The target is a cytoplasmic protein from Burkholderia.

Target sequence: MIADKQVASALNDMILQMGADLDRSLLTVQASCPESEFVAYREFVSQVMSTMLTDFMNPLYARHPDLKPPELT

Starting binder sequence: SEKVKTLIAAAKVMKAFLKLIEGKITLEETKKAIETVKDDSFVLEIVRNIAKKVIEAVKGDETNYKNMEEALKVTEELIAQN

Predicted starting complex, target first:
């Protein structure tokens, strides 16, 4: 995954922020939409987050272990 | 931080799956990792999706395939309990 450390760090910050934004969006949908819409949206977000983890974050942290959040060490 | 809580929880279970297929931990240790998120149906859904991807990656390895199918089964049972 990305070799340049400064670029890798910037992308890591962005992907973690995307996770936080997706979490907040789930709260909004749960509070404001019918249950069936929330369940469908949660399924969508769960697929997105699984891909973020398997296809980007895991390879990124293999290349740049120091970018790994402390909770994962 | 608060903004990474869901991803971190799911990543810890993913790490257990990867260690399992590397032979570094047992299936029972992996089940314990899954159970740490048993009350969070959203994290469990992410974990289920990861388990499915790992199963596809290891389906040529009988031992790892069977272990990951059991990990998926445990995850789905916990989802059903929520």
């Amino acid at each position: 995954m990305i070799a340049d450390k400064q670029v890798a760090s910037a992308l890591n910050d962005m992907i973690l922020q995307m996770g936080a934004d997706l979490d907040r969006s789930l709260l909004t949908v749960q509070a404001s939409c019918p249950e069936s819409e929330f369940v469908a949206y949660r399924e969508f977000v769960s697929q997105v987050m699984s891909t973020m983890l398997t296809d980007f974050m895991n390879p990124l942290y293999a290349r740049h272990p120091d970018l790994k959040p402390p909770e994962l060490t | 931080s608060e903004k990474v809580k869901t991803l971190i929880a799911a990543a810890k279970v993913m790490k257990a799956f990867l260690k399992l297929i590397e032979g570094k931990i047992t299936l029972e240790e992996t089940k314990k990792a899954i159970e740490t998120v048993k009350d969070d149906s959203f994290v469990l859904e992410i974990v289920r999706n990861i388990a499915k991807k790992v199963i596809e990656a290891v389906k040529g390895d009988e031992t790892n395939y069977k272990n990951m199918e059991e990990a998926l089964k445990v995850t789905e049972e916990l989802i059903a309990q929520n």

All structures and binding effects described here are computed, and none has been measured.

## Lys53Thr

The first template is the starting binder, whose Lys53, in helix 3, hydrogen-bonds to target Thr51 and Thr54 and rests against the latter. With Lys53Thr, predicted affinity stays about where it was. Threonine keeps the packing but neither hydrogen bond, while binder Ser41 gains one to target Arg42. The lysine's bonds appear dispensable or compensated, and the template is unchanged.

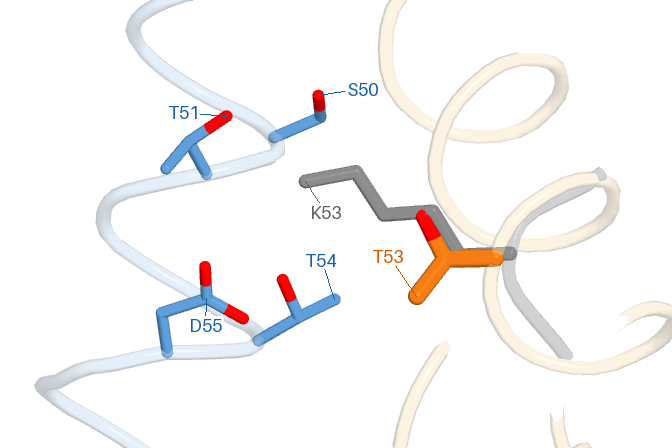
Lys53Thr beside target Thr51 and Thr54, with the old side chain gray, the new one orange and target residues blue. The close-ups each come from a single predicted structure, whose polar contacts are dashed; the text follows the consensus of the predictions, so the two can differ.

## Phe42Ser

Binder Phe42, also in helix 3, lies against target Leu26, Arg42, Val45, Ser46 and Met49. Relative to the template, Phe42Ser sharply lowers predicted affinity and is set aside. Serine only grazes Leu26 and Arg42, and binder Lys3, Leu7 and Ile8 also lose contacts. It is probably too short to cover this patch.

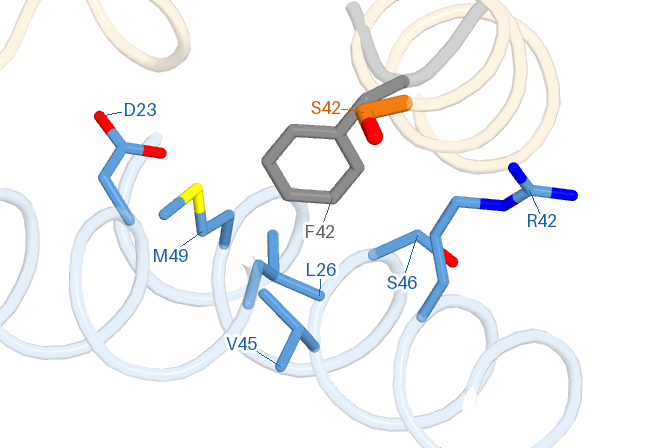
Phe42Ser among target Leu26, Arg42, Val45, Ser46 and Met49.

## Phe42Met

This variant replaces the same ring with a flexible, nonpolar chain. Phe42Met is predicted to leave complex formation essentially unaffected, and the template keeps phenylalanine. Methionine misses target Met49 but reaches Leu26, Arg42, Val45 and Ser46, suggesting that reach matters more than aromaticity.

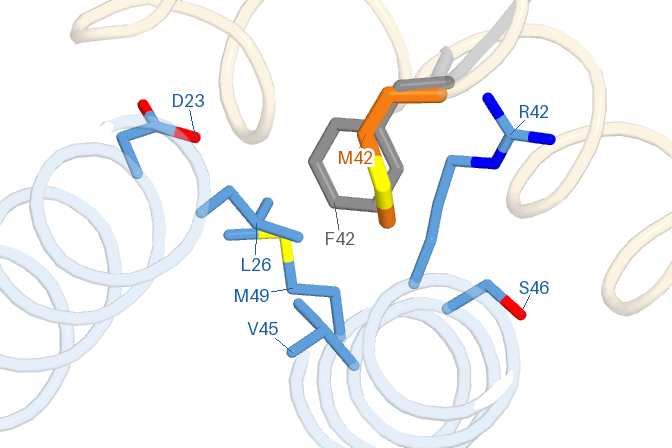
Phe42Met with target Leu26, Arg42, Val45, Ser46 and Met49.

## Ala11Tyr

Binder Ala11, in helix 1, touches only target Leu72. Modelled binding strength for the Ala11Tyr variant is higher than for the template. Tyrosine extends to target Leu53, Tyr61 and Lys68 as well, and binder Lys15 gains a hydrogen bond to target Asn58. The ring likely fills space that alanine leaves empty, outweighing lost contacts with target Gln17 and Pro69. This variant becomes the template.

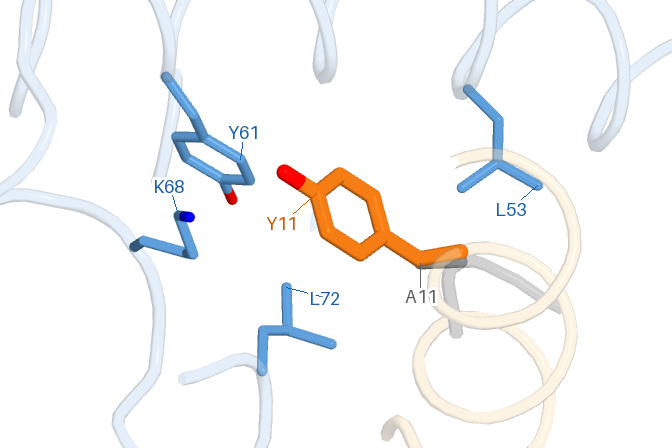
Ala11Tyr among target Leu53, Tyr61, Lys68 and Leu72.

## Ile8Lys

In helix 1 of the new template, Ile8 rests on target Glu71 and Leu72. With Ile8Lys, binding is expected to stay about level, so isoleucine remains. Lysine touches both residues, its long hydrocarbon stem plausibly standing in for isoleucine. It forms no salt bridge with Glu71, and the binder's Ser1 backbone loses its hydrogen bond to that residue.

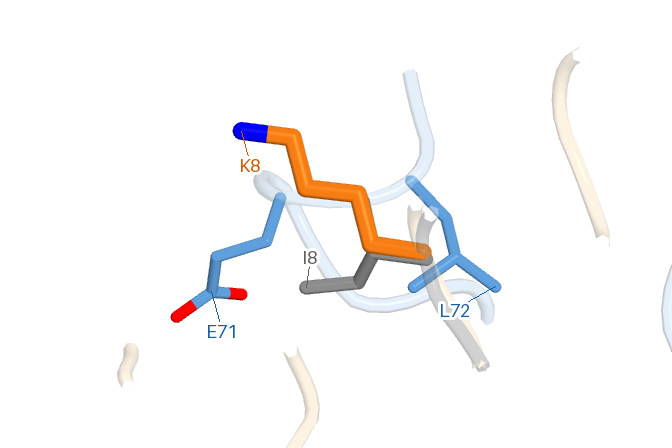
Ile8Lys beside target Glu71 and Leu72.

## Asn49Ile

Binder Asn49, in helix 3, hydrogen-bonds to target Ser46 and Gln47. With Asn49Ile, computed affinity hardly moves, and the template stands. Isoleucine lies against target Ser46, Gln47 and Ser50, while neighboring salt bridges to target Arg42 and Glu43 and a hydrogen bond to Thr51 disappear. Added packing may roughly offset the polar losses.

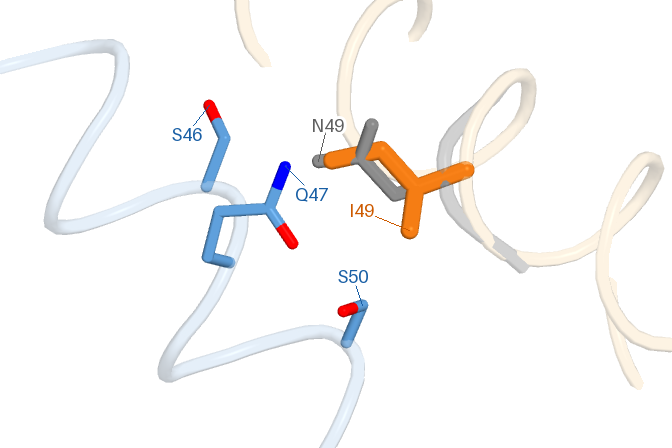
Asn49Ile beside target Ser46, Gln47 and Ser50.

## Glu45Asp

Binder Glu45, in helix 3, forms a salt bridge with target Arg42 and leans on it, but sits near the like charge of target Glu43. Glu45Asp keeps predicted affinity near baseline and is not adopted. The shorter aspartate preserves the bridge while shedding both the packing and the close approach to Glu43, changes that may cancel.

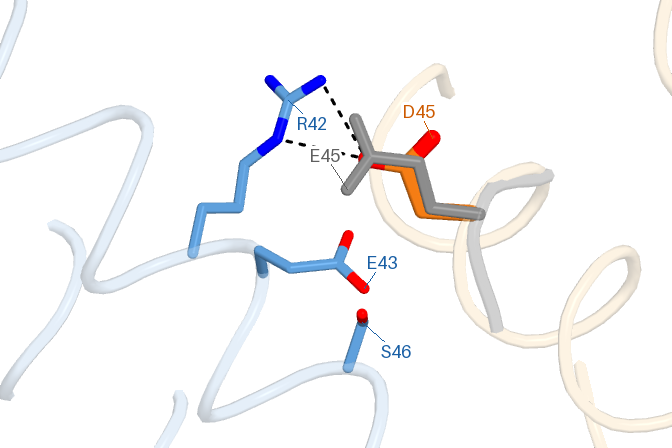
Glu45Asp near target Arg42, Glu43 and Ser46.

## Met14Asp

From helix 1, binder Met14 stretches across target Leu53, Thr54 and Asn58. Met14Asp is predicted to disfavor complex formation. Aspartate trades that packing for a hydrogen bond to Asn58, while binder Lys15 loses its own bond there and binder Tyr11 parts from target Tyr61. The new bond probably cannot repay the lost packing and the cost of stripping water from a charge. Methionine stays.

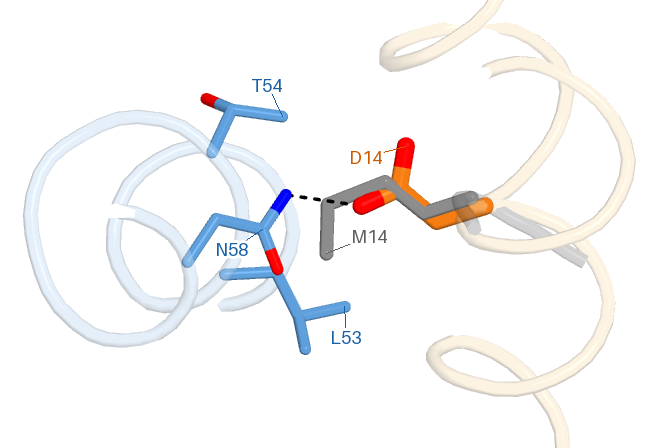
Met14Asp beside target Leu53, Thr54 and Asn58.

## Met14Glu

Glutamate is closer in length to the methionine that spans target Leu53, Thr54 and Asn58. Computed binding strength for the Met14Glu variant is lower than for the template, which is retained. Glutamate bonds to Asn58 and incurs the same losses as aspartate, so length alone apparently cannot make an acid suit this site.

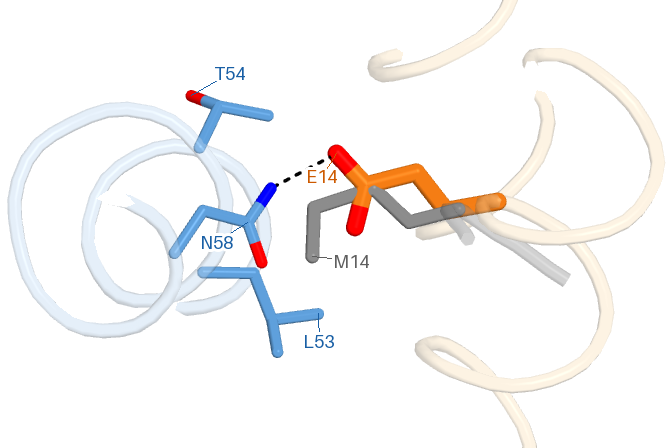
Met14Glu beside target Leu53, Thr54 and Asn58.

## Met14Ile

Here the same methionine gives way to a nonpolar, branched side chain. With Met14Ile, binding is expected to decrease greatly, and the edit is dropped. Isoleucine reaches only target Leu53, and other binder residues lose contacts with target Gln47, Thr54 and Asn58. The site seems to need methionine's long, unbranched shape as well as its nonpolar character, though the contacts do not clearly explain why isoleucine fares worse than the acids.

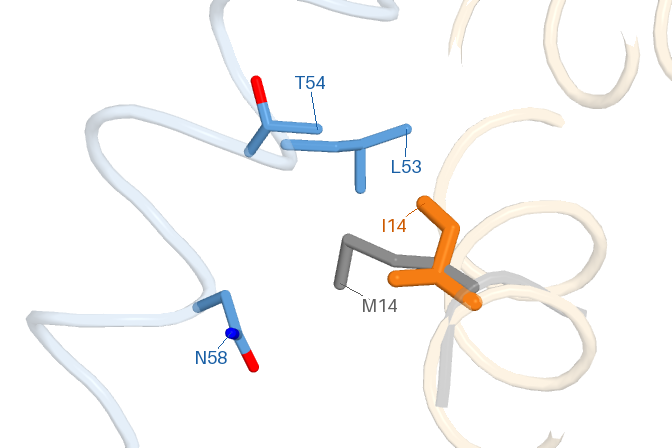
Met14Ile beside target Leu53, Thr54 and Asn58.

## Lys15Glu

Binder Lys15, in helix 1, hydrogen-bonds to target Asn58. With the charge reversal Lys15Glu, predicted affinity rises. Glutamate forms a salt bridge with target Lys68 instead. Binder Tyr11 also settles against target Met57 and Asn58, and binder Ile8 regains target Pro69. Complementary charge and closer packing nearby probably both contribute. This variant becomes the template.

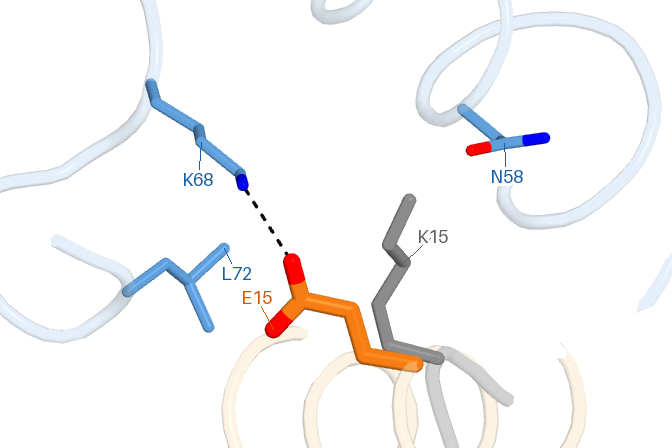
Lys15Glu near target Asn58, Lys68 and Leu72.

## Glu15Gln

Binder Glu15, now paired with target Lys68, is exchanged for a neutral amide of similar size. Against the template, Glu15Gln lowers modelled affinity. Glutamine bonds to target Asn58 as lysine did, and both the salt bridge and the added packing by binder Ile8 and Tyr11 vanish. This points to the negative charge as the useful feature, and glutamate is kept.

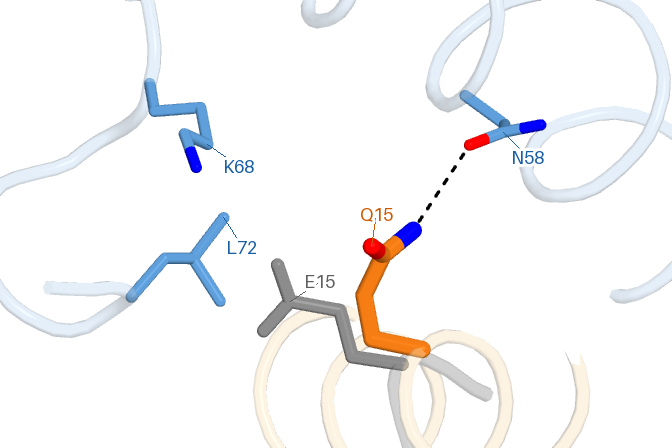
Glu15Gln near target Asn58, Lys68 and Leu72.

## Phe42Gln

Binder Phe42 still covers target Leu26, Arg42, Val45, Ser46 and Met49. Phe42Gln is predicted to have little effect on complex formation and is not carried forward. Glutamine holds on to just Leu26 and Arg42, and neighboring polar bonds to Arg42 and Ser46 lapse. Taken with serine and methionine, this suggests that firm contact with Leu26 and Arg42 is what counts, even from a polar side chain.

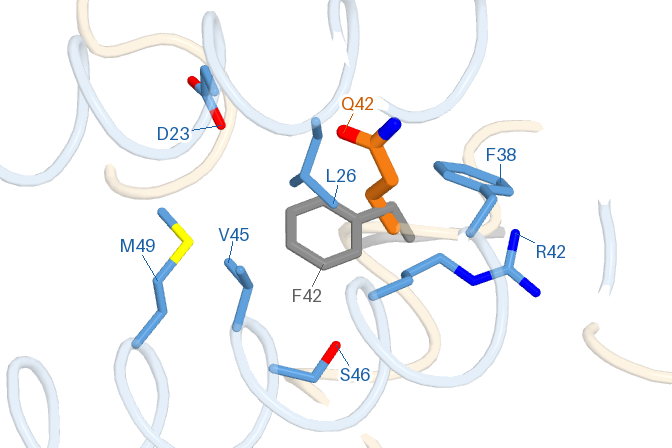
Phe42Gln among target Leu26, Phe38, Arg42, Val45, Ser46 and Met49.

## Arg48His

Binder Arg48, in helix 3, makes a salt bridge with target Glu43. Predicted binding strength for the Arg48His variant is about level with the template, which keeps arginine. Histidine makes no lasting contact with the target, so the bridge seems to add little, as is common for ion pairs that compete with water.

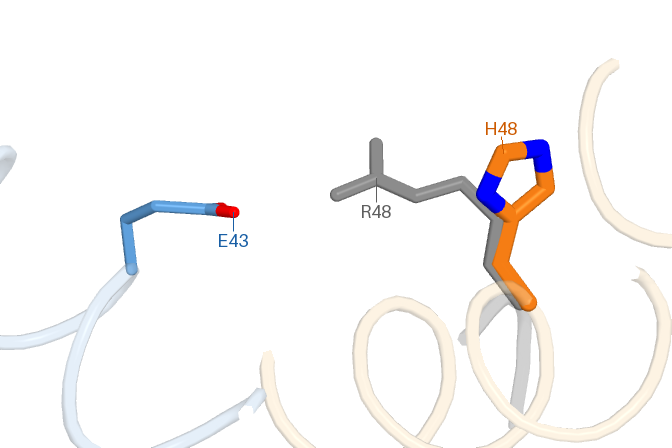
Arg48His near target Glu43.

## Ile8Asp

Binder Ile8 now contacts target Pro69, Glu71 and Leu72. With Ile8Asp, binding is expected to decrease, so the template is unchanged. Aspartate retains only Leu72, and binder Ser1, Lys3 and Leu7 lose contacts too. Unlike isoleucine or lysine, it offers little hydrocarbon surface, and its charge may be repelled by Glu71.

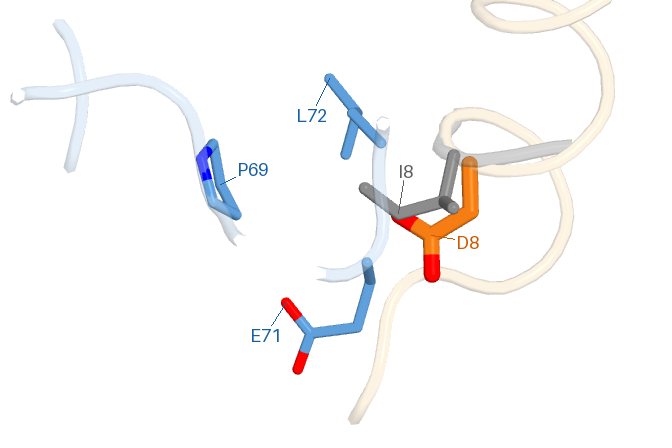
Ile8Asp beside target Pro69, Glu71 and Leu72.

## Val4Gly

Binder Val4, in the loop before helix 1, rests against target Leu16. With Val4Gly, computed affinity rises. Glycine makes a hydrogen bond from its backbone to that of Leu16. Binder Lys3 shifts from target Ala20 onto Leu16 and Gln17, while binder Leu7 leaves Leu16. Removing the branched side chain likely gives the loop the room and flexibility to bring the backbones together. The edit is kept.

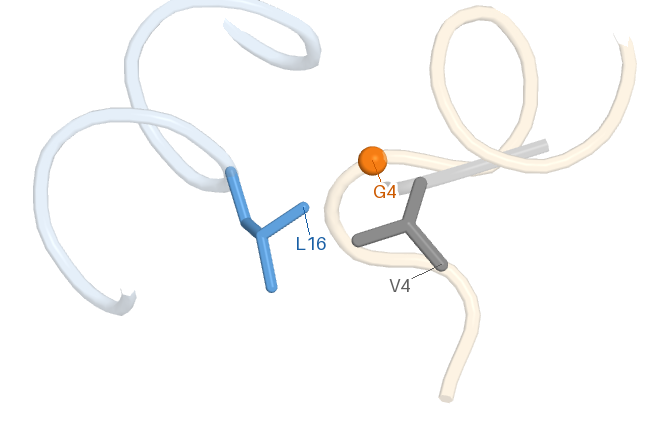
Val4Gly beside target Leu16.

## What the target wants

The best design combines Val4Gly, Ala11Tyr and Lys15Glu. It is predicted to bind far better than the starting binder, and its interface is modelled with confidence.

Final binder sequence: SEKGKTLIAAYKVMEAFLKLIEGKITLEETKKAIETVKDDSFVLEIVRNIAKKVIEAVKGDETNYKNMEEALKVTEELIAQN

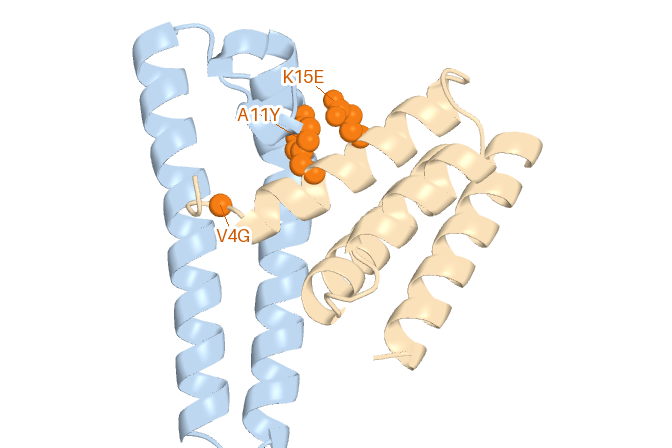
The final complex, with the target pale blue, the binder pale orange and side chains that differ from the start as orange spheres.

The predictions favor a binder whose helix 1 packs broadly around target Leu53, Met57 and Leu72. That means a large ring such as tyrosine at binder position 11, methionine at 14, ample hydrocarbon at 8 and a negative charge at 15 facing target Lys68, with glycine at 4 in the preceding loop. In helix 3, position 42 is best served by a side chain long enough to lie against target Leu26 and Arg42, as phenylalanine, methionine and glutamine do. Binder Leu7, Ile46 and Ile50 supply further nonpolar contacts, although no variant tests them.

Binder positions 45, 48, 49 and 53 each tolerate the one substitution tried, so their polar contacts appear less critical. The predictions argue against serine at 42, aspartate at 8, an acid or isoleucine at 14, and lysine or glutamine in place of the glutamate at 15.